Tuning a nanobody against major sperm protein

The target is major sperm protein from Spiruromorpha: MTESSAFSTTSSMLPGGIPRPIDHTPDENEFQMTLIPMTRIIFMDEDIGIKPVTTSVTIHNDTVLVQAFKVKCTSNKMFTIRPSYGIIAPNEKKSIKITFNWKDVPKDDLHFISFYHIRINENTCNMQPREIFEKYKPEGVKRILCQFKNASGQPIHQPDPKPNTEIA

The starting binder is a nanobody (VHH): EVKLVESGGGLVQPGGSLRLSCAASGFSSEYNDMGWYRQTPGKQRDLVADILSNGDIYYGDSVKGRFTISRDNTKNTVYLQMNSLKPEDTAVYYCAREEARYYGIKKYWGQGTQVTVSS

The site on the target spans strands bearing Lys72, Arg82 and Tyr85, loops bearing Thr74 to Lys77, Ser84 and Gln128, and a helical stretch with Arg130, Glu131 and Glu134. Residues are numbered sequentially along each chain, not by an antibody scheme.

Every structure and binding outcome here is a computational prediction, not a measurement. Each step mutates binder residues in the reference, the best design so far, which at first is the starting nanobody.

1. What happens with arginine in place of Asp56 and phenylalanine in place of Tyr59, both in CDR2? The pair is predicted to be very harmful, leaving no reliable binding pose. Asp56 forms a salt bridge with target Arg82, while Tyr59 only grazes the target. Arginine would set two positive charges together, a plausible cause.

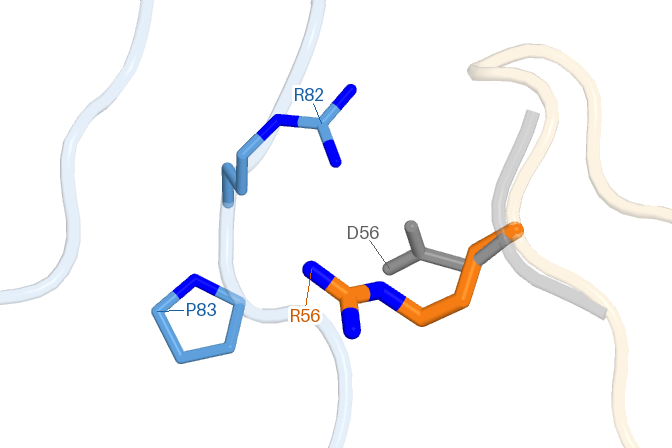
Arginine in place of Asp56, overlaid on the reference pose near target Arg82 and Pro83, with the old side chain gray, the new one orange and target residues blue. Throughout, dashed lines are the polar contacts of just the one model drawn; a bond that most other predictions lack is treated as absent in the text.

2. How about threonine in place of Asp56 and arginine in place of Tyr58? This variant scores far below the reference and cannot be placed with confidence. Threonine has no charge to offer target Arg82. Tyr58, also in CDR2, lies against target Tyr85 and Arg130, where another arginine might be repelled.

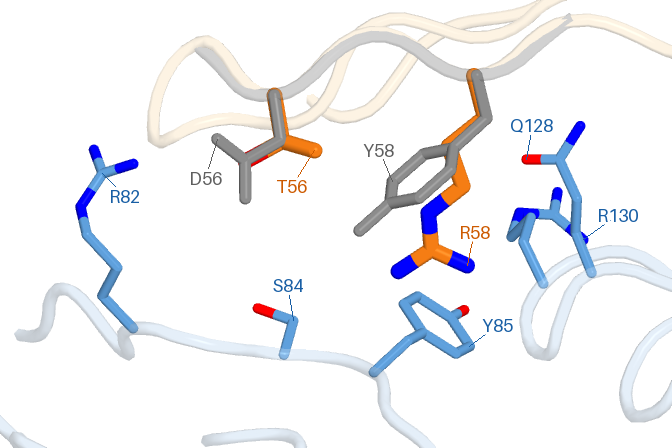
Threonine in place of Asp56 and arginine in place of Tyr58, overlaid near target Arg82, Tyr85 and Arg130.

3. What follows from glycine in place of Asp33 in CDR1 and aspartate in place of Asn54 in CDR2? The step is computed to be strongly unfavorable, with no dependable pose. Glycine cannot keep Asp33's salt bridge to target Lys72. Asn54 hydrogen-bonds to the target's Ser84 and Ile81 backbone, and aspartate lacks its side-chain hydrogen donor. Either change could be responsible.

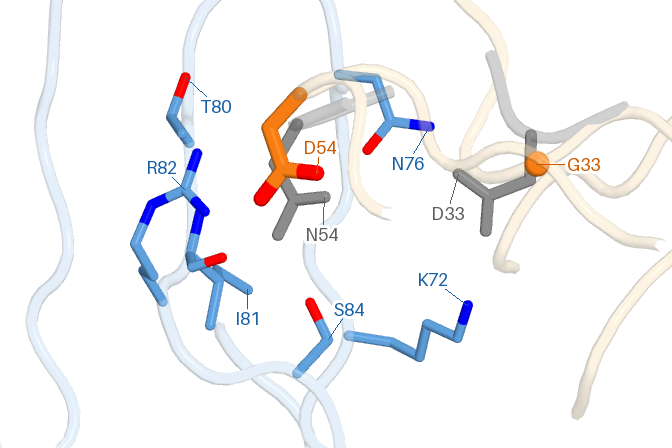
Glycine in place of Asp33 and aspartate in place of Asn54, overlaid near target Lys72, Ile81 and Ser84.

4. How does the binder fare with asparagine in place of Ser53 in CDR2 and alanine in place of Gly104 in CDR3? The mutations are predicted to be highly deleterious, and the pose becomes uncertain. Ser53 rests against target Asn76, and Gly104 just brushes target Phe7. Both replacements are larger, but these contacts do not clearly explain the loss.

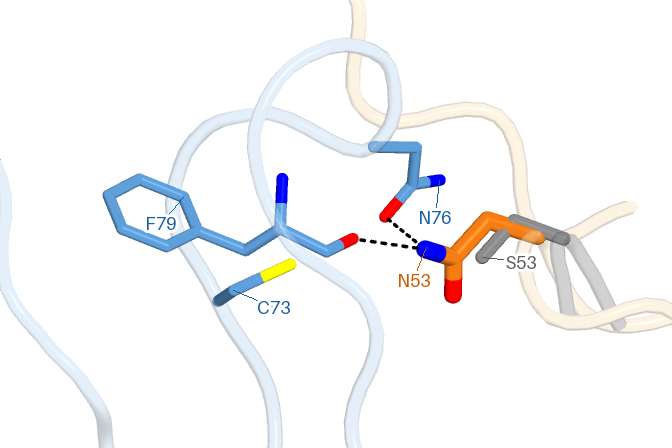
Asparagine in place of Ser53, near target Cys73, Asn76 and Phe79.

5. What of tryptophan in place of Tyr58 and tyrosine in place of Lys107 in CDR3? The result scores far below the reference, without a trustworthy pose. Lys107 sits near the like charge of target Arg130 but also forms a salt bridge with target Glu134. Tyrosine gives up that bridge, and tryptophan may be too bulky for Tyr58's space.

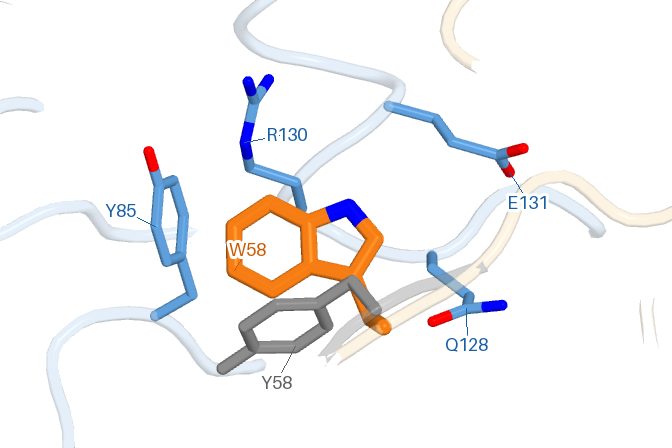
Tryptophan in place of Tyr58, overlaid near target Tyr85, Gln128 and Arg130.

6. What do glycine in place of Arg101 and proline in place of Tyr102 do in CDR3? They are predicted to be beneficial, and this variant becomes the reference. Arg101 has no lasting target contact, whereas Gly101 makes a backbone-to-backbone hydrogen bond with target Thr74. Pro102 trades tyrosine's packing against target Pro21 for light contact with target Thr74 and Phe112. Flexible glycine beside rigid proline may shape the loop for the new bond, though their contributions cannot be separated.

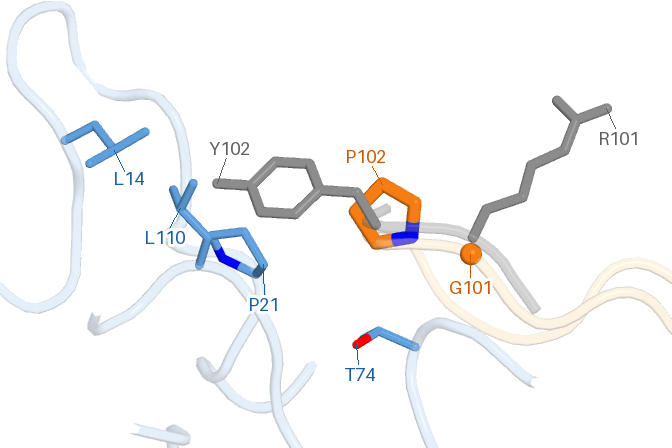
Glycine in place of Arg101 and proline in place of Tyr102, near target Pro21 and Thr74.

7. What comes of asparagine in place of Tyr31 in CDR1 and aspartate in place of Ala100 in CDR3? The step is computed to be unfavorable. Tyr31 packs against target Asn76 and Lys77, but asparagine only skims Asn76. Ala100's packing against target Thr74 likewise fades to slight contact. The pose shifts and binder Asn54 settles against target Arg82, apparently too little compensation.

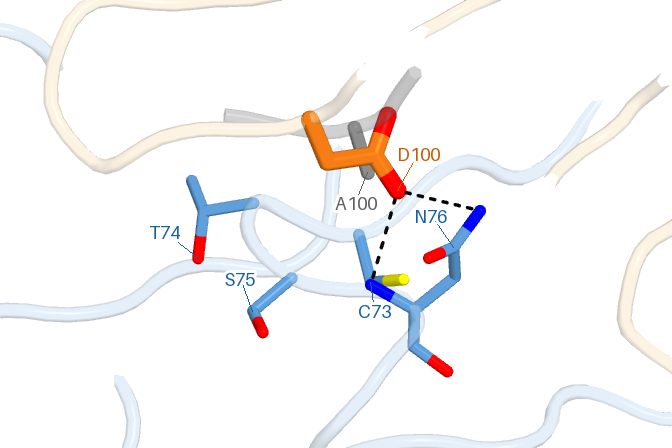
Aspartate in place of Ala100, near target Cys73, Thr74 and Ser75.

8. And tryptophan in place of Tyr31, with asparagine in place of Asp33? This is predicted to be very harmful, and no convincing pose emerges. Asparagine keeps aspartate's shape but loses the charge that pairs with target Lys72. The larger ring at position 31 may also fit poorly against target Asn76 and Lys77.

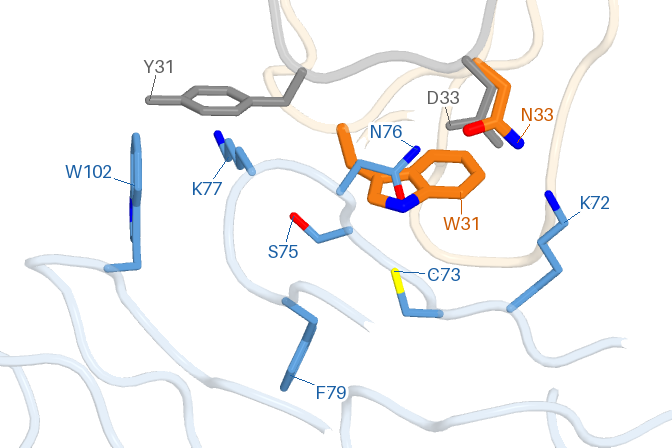
Tryptophan in place of Tyr31 and asparagine in place of Asp33, overlaid near target Lys72, Asn76 and Lys77.

9. What about arginine in place of Tyr31 and, in CDR2, glutamine in place of Asp50? The variant scores far below the reference, its placement unresolved. Arginine would bring positive charge toward target Lys77, while glutamine removes the negative partner of target Arg130. Both changes seem ill suited to these basic neighbors.

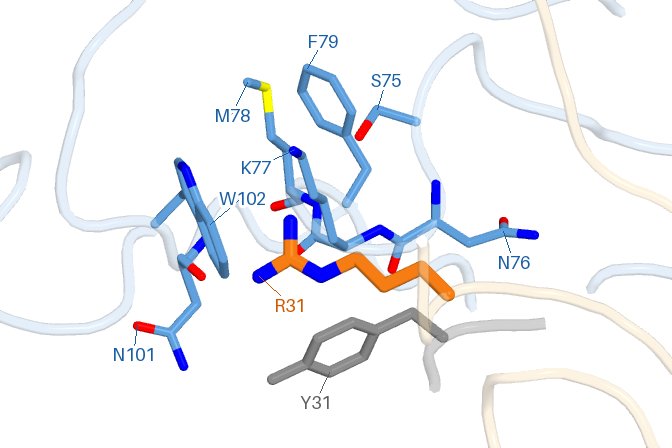
Arginine in place of Tyr31, overlaid near target Asn76 and Lys77.

10. How do glutamine in place of Glu98 and phenylalanine in place of Pro102, both in CDR3, turn out? They are computed to be strongly unfavorable, with no reliable pose. Glu98 forms a salt bridge with target Lys72 that a neutral amide cannot reproduce. Pro102 hardly meets the target, but replacing it could reshape the loop.

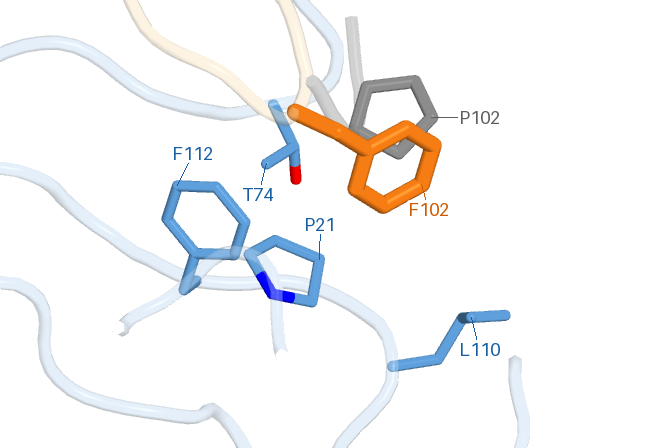
Phenylalanine in place of Pro102, near target Pro21, Thr74 and Phe112.

11. What if those positions carry aspartate in place of Glu98 and serine in place of Pro102? The pair is predicted to be highly deleterious, again without a dependable pose. Aspartate keeps the charge but is one carbon shorter and may not reach target Lys72. Serine could also loosen a loop that proline restrains.

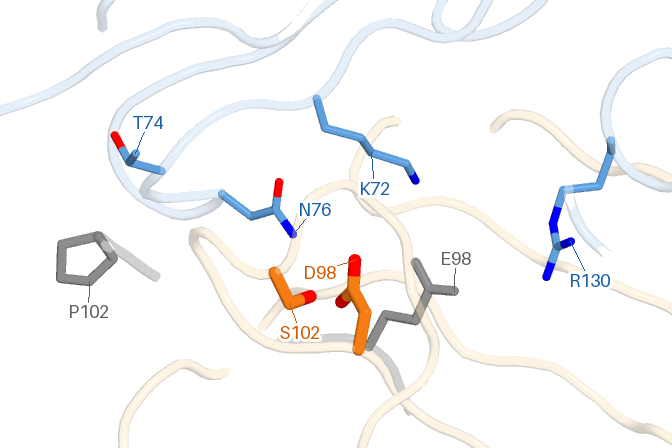
Aspartate in place of Glu98 and serine in place of Pro102, overlaid near target Lys72 and Thr74.

12. Where do leucine in place of Tyr58 and aspartate in place of Glu98 lead? The design scores far below the reference and cannot be confidently positioned. Leucine lacks the flat ring that lies against target Tyr85 and Arg130. Shortening Glu98 is again a suspect, but it is not tested alone.

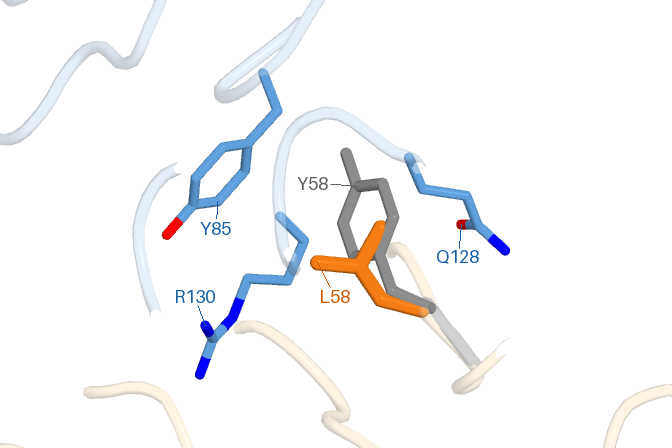
Leucine in place of Tyr58, overlaid near target Tyr85, Gln128 and Arg130.

13. What is the effect of asparagine in place of Tyr59 and aspartate in place of Lys107? It is predicted to be harmful. Position 59 keeps its backbone hydrogen bond to target Gln128, but position 107 loses its bridge to target Glu134. The pose shifts, bringing binder Pro102 to target Phe112 and Tyr116, and binder Tyr103 to target Arg143. Meanwhile Gly101 loses its bond to target Thr74 and Ile105 leaves target Lys72, so the losses seem to outweigh the gains.

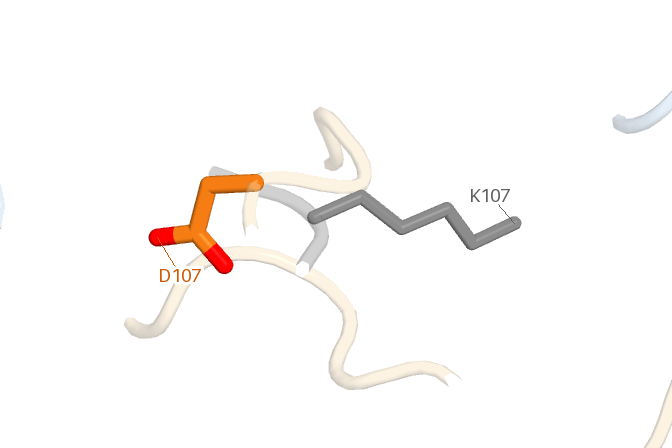
Aspartate in place of Lys107, with the old binder overlaid on the new pose and no target residue near enough to draw.

14. How about glycine in place of Ser53 and phenylalanine in place of Lys107? The step is computed to be very unfavorable, leaving the pose in doubt. Glycine removes the side chain beside target Asn76, and phenylalanine cannot form a salt bridge with target Glu134. That bridge may be worth lysine's closeness to target Arg130.

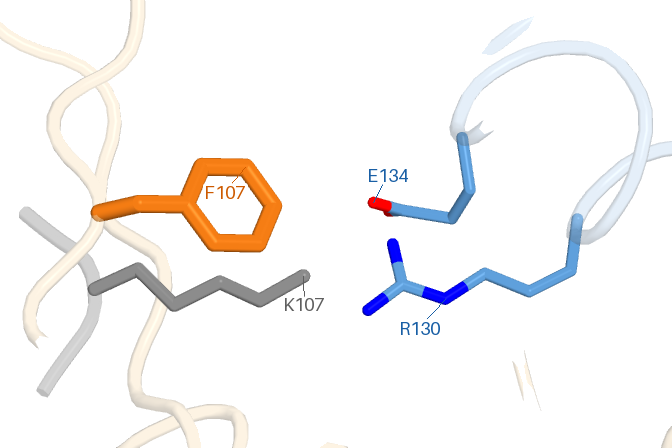
Phenylalanine in place of Lys107, near target Arg130 and Glu134.

15. What results from arginine in place of Tyr58 and leucine in place of Tyr59? The variant scores far below the reference, with no credible pose. Position 59 bonds to target Gln128 through its backbone, which leucine could also do. Suspicion therefore falls more on placing a positive charge beside target Arg130, as in step 2.

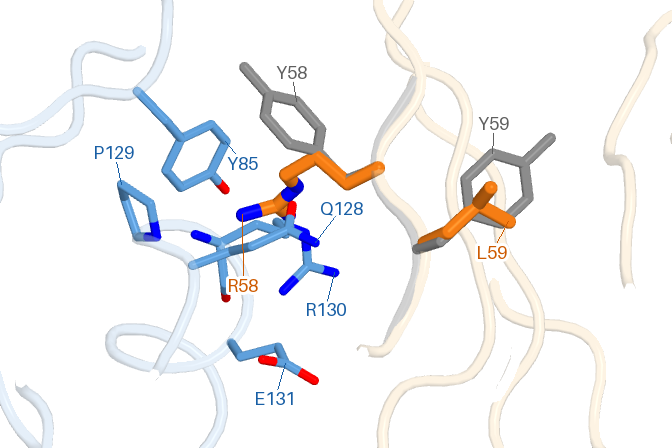
Arginine in place of Tyr58 and leucine in place of Tyr59, overlaid near target Tyr85, Gln128 and Arg130.

16. And arginine in place of Asp50, with glutamine in place of Glu98? These are predicted to be severely deleterious, and no secure pose remains. They remove acidic partners of target Arg130 and Lys72 at once, and the new arginine probably repels Arg130.

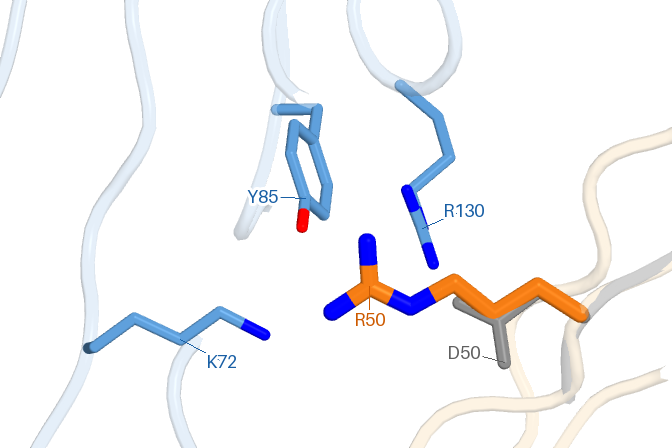
Arginine in place of Asp50, overlaid near target Lys72, Tyr85 and Arg130.

17. What happens with glutamate in place of Leu52 in CDR2 and threonine in place of Ile105 in CDR3? The pair is computed to be strongly favorable and is carried forward as the reference. Glu52 keeps leucine's packing against target Tyr85 and adds a hydrogen bond to target Ser84, which binder Asn54 relinquishes. Thr105 loses isoleucine's contact with target Lys72. Binder Tyr58 exchanges target Tyr85 for Gln128 and Glu131, and binder Asp61 no longer sits near the like charge of that glutamate. Glu52 plausibly suits this polar, largely basic patch, but neither mutation is isolated.

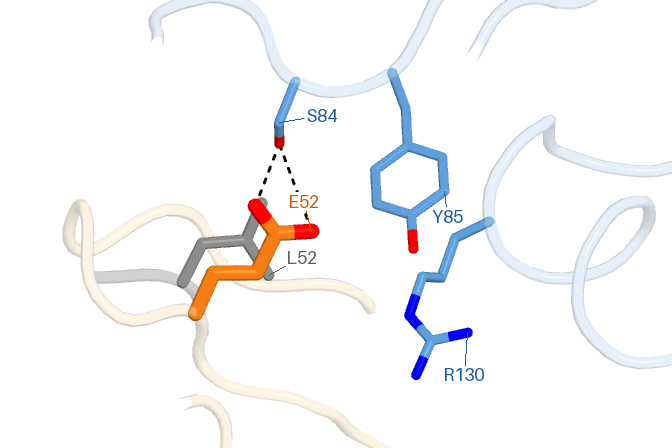
Glutamate in place of Leu52, near target Ser84, Tyr85 and Arg130.

18. What of tryptophan in place of both Tyr31 and Glu52? This is predicted to be very harmful. Trp31 only grazes target Asn76, losing tyrosine's packing there and against target Lys77. Trp52 lies against target Ser84, Tyr85 and Arg130 but lacks glutamate's hydrogen bond and charge. Extra bulk apparently does not repay these losses.

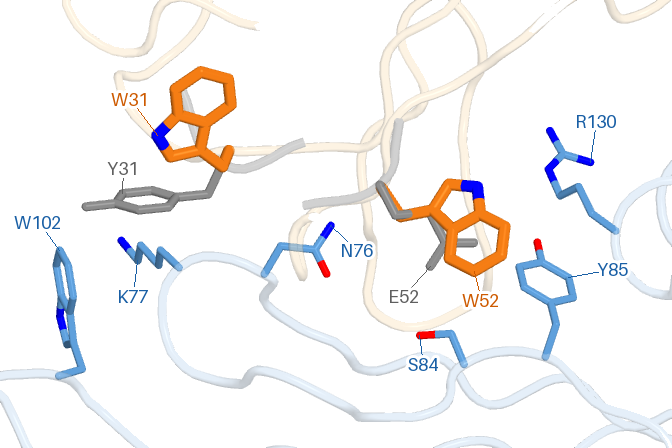
Tryptophan in place of Tyr31 and Glu52, near target Asn76, Lys77, Ser84 and Tyr85.

The best design overall carries Glu52, Gly101, Pro102 and Thr105 from steps 6 and 17. It scores far above the start, and its interface is predicted with confidence.

Its sequence is: EVKLVESGGGLVQPGGSLRLSCAASGFSSEYNDMGWYRQTPGKQRDLVADIESNGDIYYGDSVKGRFTISRDNTKNTVYLQMNSLKPEDTAVYYCAREEAGPYGTKKYWGQGTQVTVSS

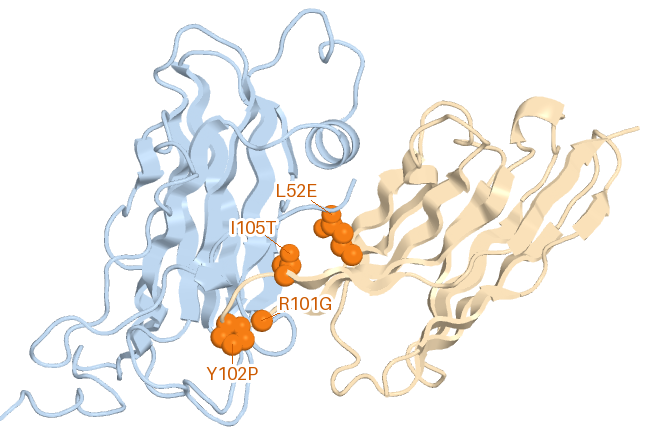
The whole final complex, with the target pale blue, the binder pale orange and side chains that differ from the start as orange spheres.

The predictions favor a binder that complements the target's charges. Binder Asp33, Asp50 and Asp56 pair with target Lys72, Arg130 and Arg82 respectively, and binder Lys107 pairs with target Glu134. Binder Glu98 also seems worth keeping, although its earlier bridge to Lys72 is not among the final contacts.

Around these charges, they favor tyrosine at position 31 against target Asn76 and Lys77, and at 58 against target Gln128, Arg130 and Glu131. Polar Glu52, Ser53 and Asn54 hydrogen-bond to the target's Ser84, Asn76 and Ile81 backbone, while the glycine-proline pair in CDR3 offers Gly101's backbone to target Thr74. Framework Tyr37 and Leu47, never varied here, also meet target Arg130.

The predictions disfavor removing or reversing the paired charges, putting arginine opposite basic target residues, and placing tryptophan at 31, 52 or 58. Because every step changes two residues, each preference for a single position remains an inference.